# Designing a minibinder against the bacterial putative Fe-S cluster assembly protein SufT

Target sequence: MQVQEMIKLTRDCPAVAVPAGQRVMIGEGGEVGLVQALGGSYTVTAEGRMFRIDAKDADALGKEPTPRPELPEDASDEEVEELIWDQMRGCYDPEIPINIVDLGLIYRCEIERNESGGRSVHIDMTLTAPGCGMGNVIATDVWQRVMEVPTVDEATVEVVFDPPWDASRMTEAARLQTGMF

Starting binder: MIQEFLDKLKSVGLNENQVLSIYEEYKDDEDVTIELYMDDEDDGSFYYELDYYDEDGNLLIRIEAFHDKDESYVTLELNKSNGKKGIFKIPKQ

Modelled complex:
Amino acid sequence: MQVQEMIKLTRDCPAVAVPAGQRVMIGEGGEVGLVQALGGSYTVTAEGRMFRIDAKDADALGKEPTPRPELPEDASDEEVEELIWDQMRGCYDPEIPINIVDLGLIYRCEIERNESGGRSVHIDMTLTAPGCGMGNVIATDVWQRVMEVPTVDEATVEVVFDPPWDASRMTEAARLQTGMF
Amino acid sequence: MIQEFLDKLKSVGLNENQVLSIYEEYKDDEDVTIELYMDDEDDGSFYYELDYYDEDGNLLIRIEAFHDKDESYVTLELNKSNGKKGIFKIPKQ
């Protein structure tokens, strides 16, 4: 991966070390190399290490934040489900720069109406490699994005490793983009 | 207090990093109360619970760690002020 831009942080900024998944703080004035800006999140390098910076901290990089999703007041169940999937398409694997839906990481997404009239969402997802420290970060991303959908009151994200993921689960377009035939 | 929780997670192959990260975020916040509950069984199974409350007593974060012969997992419950709740379940790696 190549650095696209060198950026000095405008404030202290939380980040996640890749691939270990540990949370760190990169200080104001710290210089980072922007590698990717996908789905509103940022992958940067500093001192030979890689970090992920969440969309909510885009201003620390001098970038504009991603708008929140909207629905019509009387959106159908189908429209809500479509937005849920679109939110998951906003989640990216920092090691493979393809959204997690096109990677085939979402094994199940079930949506139920609760007693209050809102929705409870249950998602089974996997990782491209068991033991990757970024798994918790990616799953948290999915949770956060799904929870932003109007009428979703509860989201449960479960990481599963059976069946194991393999590249045959990727869309054809994703395989062509990455060279994974 | 927290080190016993983290050691327990590691001992059964559960990832402790996000639990530590959340603890580090709140440990010095005077407006947040952190409570730890630990229940160990003689057969080595256990249930640990780490709860974060605001100054009004509302639950912000609940972290549960469970282990028995069949399964091990960590569950994170996040509660937003607007009433939304998220649950995040992480199995043993």

Nothing here has been made or tested; all structures and binding outcomes are computed.

## 1. L78Y+K84W

Problem: With the starting binder as the template, is predicted binding gained or reduced with L78Y+K84W?

Solution: Reduced. In the template, L78 rests on target W143, while K84 hydrogen-bonds to the target backbone at M147 and V152. The variant cannot be placed reliably. Either bulky ring might disturb this patch.

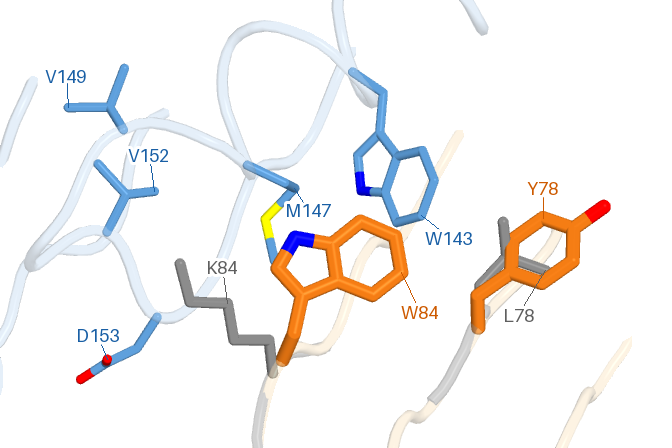
L78Y+K84W is overlaid on the template's pose, with old side chains gray, new ones orange, and target W143, M147, V149, V152 and D153 blue. These views use one predicted model apiece and draw its polar contacts as dashes; the description keeps to bonds found in a majority of the models.

## 2. E64I

Problem: Following E64I, how does the binder compare with the template?

Solution: It is predicted to bind worse. Binder E64, on strand 3, has no stable target contact, yet isoleucine leaves the binding mode uncertain. The contacts do not explain why.

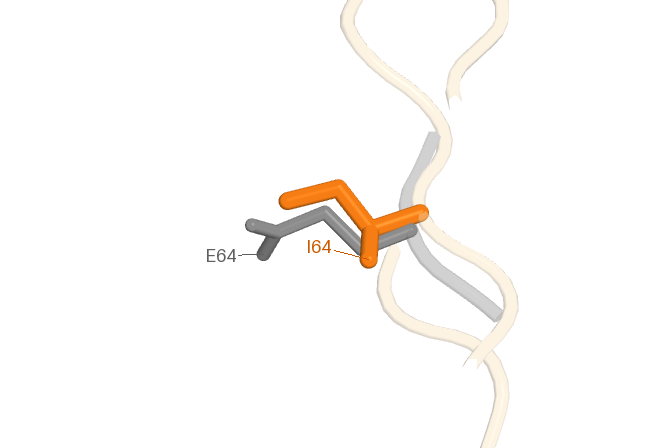
E64I is shown with no target residue close enough to draw.

## 3. Q18E+L78Y+F88L+K89G

Problem: True or false: Q18E+L78Y+F88L+K89G would outperform the template.

Solution: False, it is expected to underperform. In the template, Q18 grazes target N136 and T140, L78 meets target W143, F88 touches target A139 and V157, and K89 pairs with the target backbone at V157 and V159. The variant has no dependable pose. Flexible glycine may loosen strand 5, but no substitution can be blamed individually.

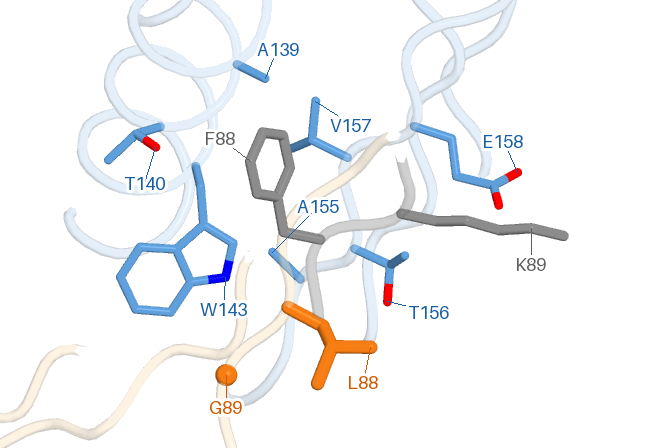
F88L and K89G appear with target A139, T140, W143 and A155 through E158.

## 4. S21D+L78V

Problem: Evaluate S21D+L78V: better binder, worse binder, or equivalent?

Solution: Better, as modelled. Binder position 21, in helix 2, still touches target R23, and position 78, in strand 4, still touches target W143. Aspartate plausibly complements the arginine's positive charge, although this variant cannot separate the substitutions. Both enter the template.

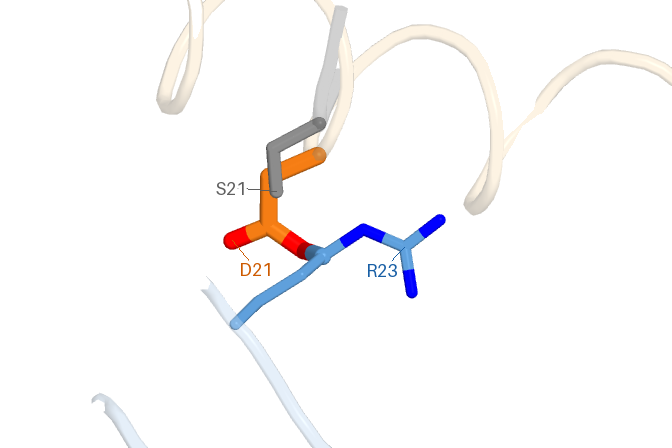
S21D is shown beside target R23.

## 5. N17F+V78L

Problem: Is binding gained or reduced with N17F+V78L?

Solution: Neither; the prediction is about unchanged. N17F trades a hydrogen bond to the backbone of target A20 for contact with target G21 and Q22. Binder L78 stays on target W143, and binder Q93 gains a hydrogen bond to the backbone of target C132. These changes may cancel, and the template stands.

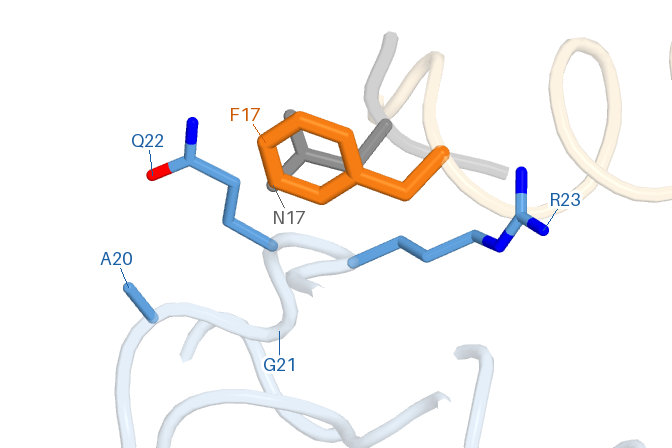
N17F appears with target A20, G21, Q22 and R23.

## 6. L9M+N15Y

Problem: Following L9M+N15Y, how does the binder compare with the template?

Solution: It is predicted to bind better. Binder position 9, in helix 1, has no lasting target contact either way, and loop position 15 still only brushes target G133 and N136. The contacts leave the gain unexplained. Both substitutions are kept.

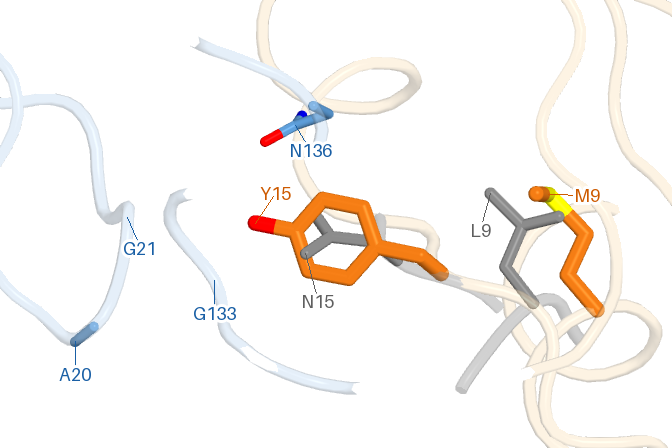
L9M+N15Y is shown with target A20, G21, G133 and N136.

## 7. F88L

Problem: True or false: F88L would outperform the template.

Solution: True, and by a large predicted margin. On strand 5, F88 lies against target N136 and A139, whereas L88 reaches target A139, T140, W143 and V157. Leucine seems to fit between the target's helix and strand better than a rigid ring. Binder K80 also gains a salt bridge to target E148, while binder I90 leaves target V159.

F88L joins the template. Its presence in variant 3 shows that an unfavorable combination can include a useful substitution.

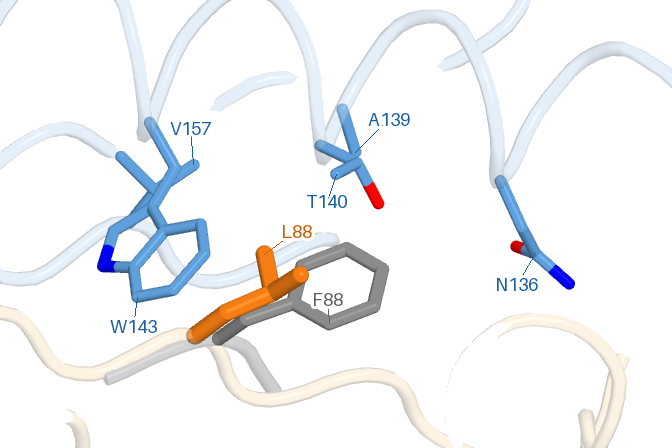
F88L appears among target N136, A139, T140, W143 and V157.

## 8. V78L

Problem: Evaluate V78L: better binder, worse binder, or equivalent?

Solution: Equivalent in the prediction. Both side chains lean on target W143, and a new contact between binder Q93 and target P130 brings no clear benefit. V78 stays. The tie suggests that S21D drives the gain in variant 4, although the background now differs.

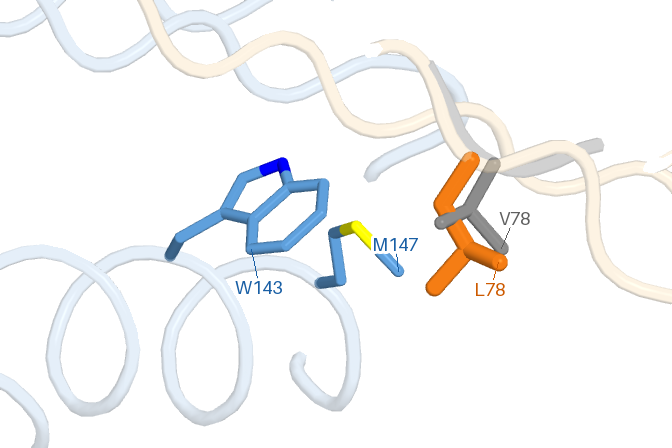
V78L is shown with target W143 and M147.

## 9. I87Y+L88I

Problem: Is binding gained or reduced with I87Y+L88I?

Solution: Reduced, as computed. Binder position 87 keeps its backbone pairing with target A155 and V157, but position 88 loses target V157. Binder L76 also loses target W143, and binder K80 shifts from target M147 and E148 to W143. Isoleucine's branching near the backbone may fit poorly at 88, though I87Y could contribute.

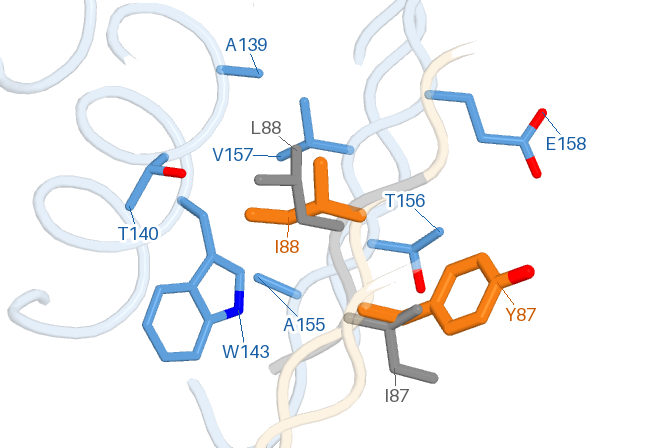
I87Y+L88I appears with target A139, T140, W143 and A155 through E158.

## 10. K85F+G86I

Problem: Following K85F+G86I, how does the binder compare with the template?

Solution: It is predicted to bind far worse. In the template, K85 pairs with the backbone of target D153 and A155, and G86 skims target W143, M147 and A155. No trustworthy pose emerges for the variant. A side chain at 86 may pry the strands apart, but K85F cannot be excluded as the cause.

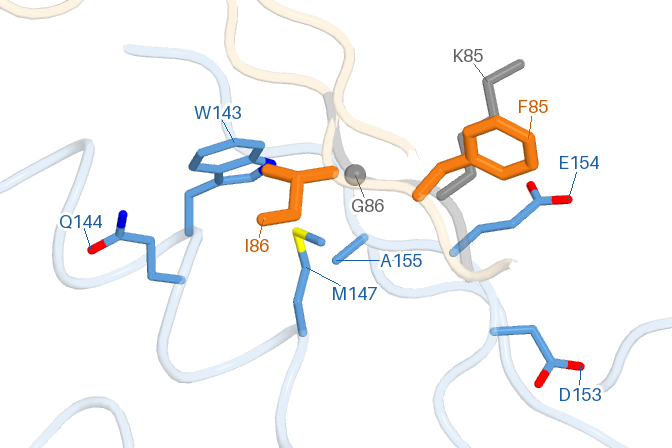
K85F+G86I is overlaid on the template's pose beside target W143, Q144, M147 and D153 through A155.

## 11. Y15M+L76E+L88F+I90V

Problem: True or false: Y15M+L76E+L88F+I90V would outperform the template.

Solution: False, it is expected to fall far short. L88F gives up target A139 and T140, L76E puts a charge against target W143, and binder K80 loses its salt bridge. Binder M15 and Q18 settle on target N136, which I90V exchanges for target V159. Undoing F88L probably hurts, and glutamate may suit the aromatic surface poorly, but neither effect is isolated here.

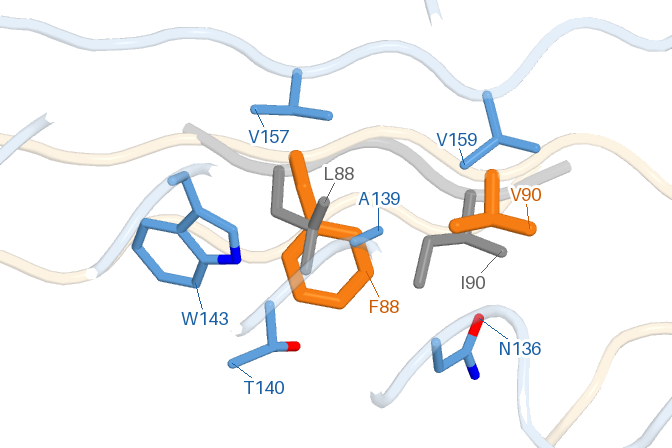
L88F and I90V appear with target N136, A139, T140, W143, V157 and V159.

## 12. V78F

Problem: Evaluate V78F: better binder, worse binder, or equivalent?

Solution: Worse, as modelled. Phenylalanine still meets target W143, but binder L76 loses that tryptophan, and binder K80 loses target M147 and E148. Since valine and leucine both work here, a ring probably crowds its neighbors, which also fits the variants containing L78Y.

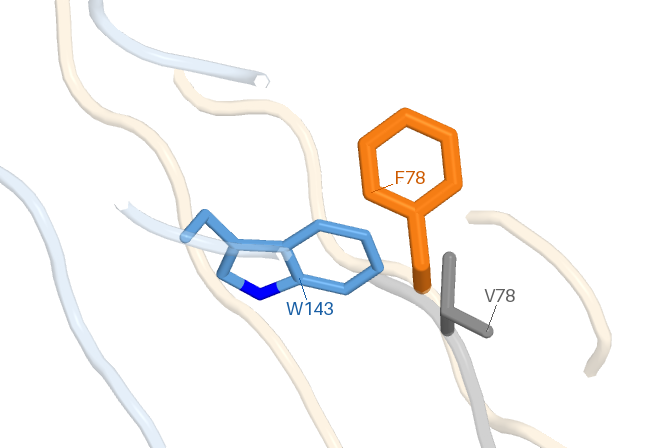
V78F is shown beside target W143.

## 13. N17E+Q18L+L20E+V74M

Problem: Is binding gained or reduced with N17E+Q18L+L20E+V74M?

Solution: Gained, according to the prediction. N17E gives up hydrogen bonds with target G21 and R23, and Q18L does so with target T140, leaving only light contact. Binder positions 20 and 74 have no steady partner on the target before or after. The backbone of binder I87 gains a hydrogen bond to target W143, perhaps reflecting better seating. No single substitution can be credited, and all are carried forward.

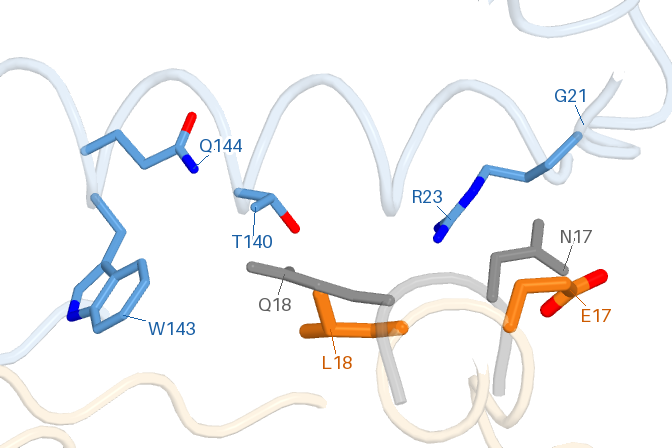
N17E and Q18L appear with target G21, R23, T140, W143 and Q144.

## 14. E17A

Problem: Following E17A, how does the binder compare with the template?

Solution: It is expected to bind comparably. Glutamate only grazes target G21 and R23, and alanine still grazes R23, so this charge seems to matter little. The template keeps E17.

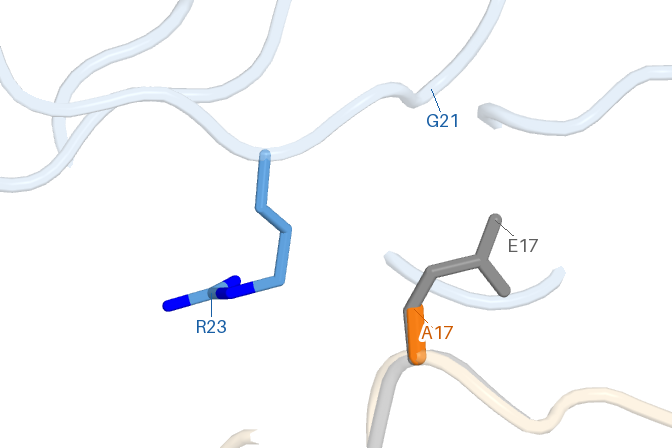
E17A is shown with target G21 and R23.

## 15. L88V

Problem: True or false: L88V would outperform the template.

Solution: False, it is predicted to underperform. Valine retains target W143 but loses A139, T140 and V157. The binder's K80 salt bridge and its I87 hydrogen bond to target W143 also disappear. Valine appears too short for the space that leucine fills.

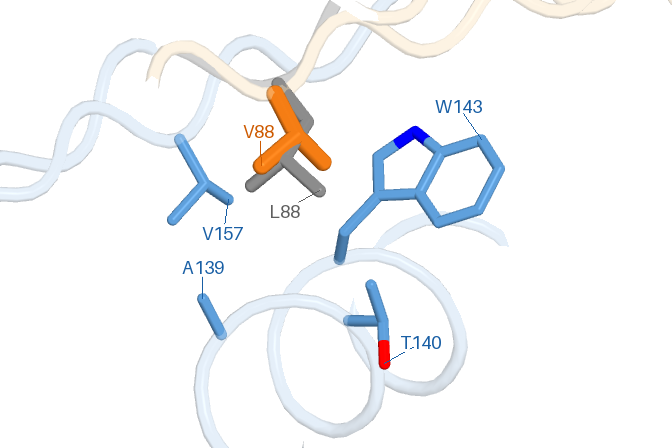
L88V appears among target A139, T140, W143 and V157.

## 16. L76W+I90L

Problem: Evaluate L76W+I90L: better binder, worse binder, or equivalent?

Solution: Equivalent, as computed. L76W keeps target W143 and adds T140, while I90L keeps target N136 and adds V159. However, binder K80 loses target M147 and E148, and binder I87 loses its hydrogen bond to target W143. The losses may offset the added packing, and neither substitution is kept.

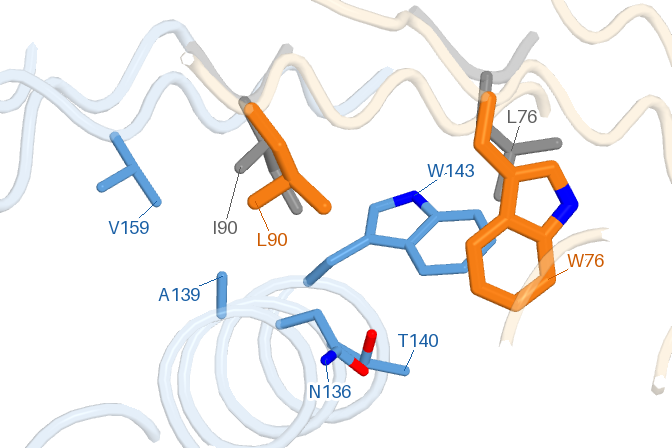
L76W+I90L is shown with target N136, A139, T140, W143 and V159.

## What the target wants

The best design is variant 13, carrying L9M+N15Y+N17E+Q18L+L20E+S21D+V74M+L78V+F88L. It is predicted to bind far better than the starting binder.

Final sequence: MIQEFLDKMKSVGLYEELVEDIYEEYKDDEDVTIELYMDDEDDGSFYYELDYYDEDGNLLIRIEAFHDKDESYMTLEVNKSNGKKGILKIPKQ

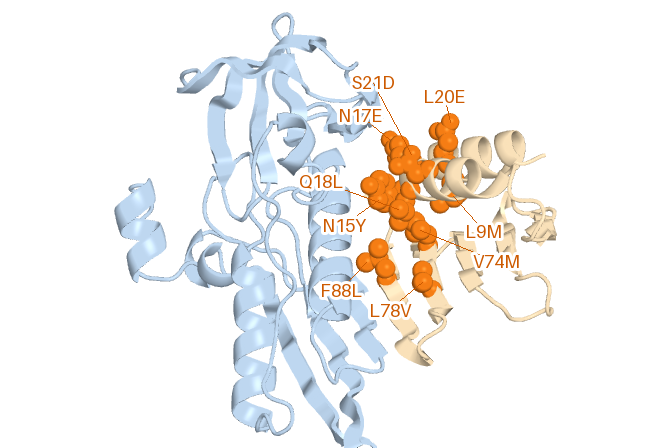
The final complex shows the target in pale blue and the binder in pale orange, with substituted side chains as orange spheres.

The predictions favor a binder whose strand 5 pairs with the target's strand. The backbones of binder K85, I87 and K89 run along target D153 to V159, flanked by binder K84, which hydrogen-bonds to the target backbone, and binder P91, which rests on target V159 and F161.

The clearest side-chain preference is leucine at binder position 88, contacting target A139, T140, W143 and V157. Around target W143, the models favor valine or leucine at binder position 78 and a hydrophobic residue at 76. Complementary charges complete the final interface, with binder D21, K80 and K89 forming salt bridges to target R23, E148 and E158, respectively.

The predictions disfavor phenylalanine or valine at binder position 88 and phenylalanine at 78. Less certainly, because the evidence comes from combined substitutions, they argue against glutamate at 76, tyrosine at 78, bulk at 86, isoleucine at 88 and glycine at 89. They also favor keeping binder E64 over isoleucine, even though it has no steady contact with the target.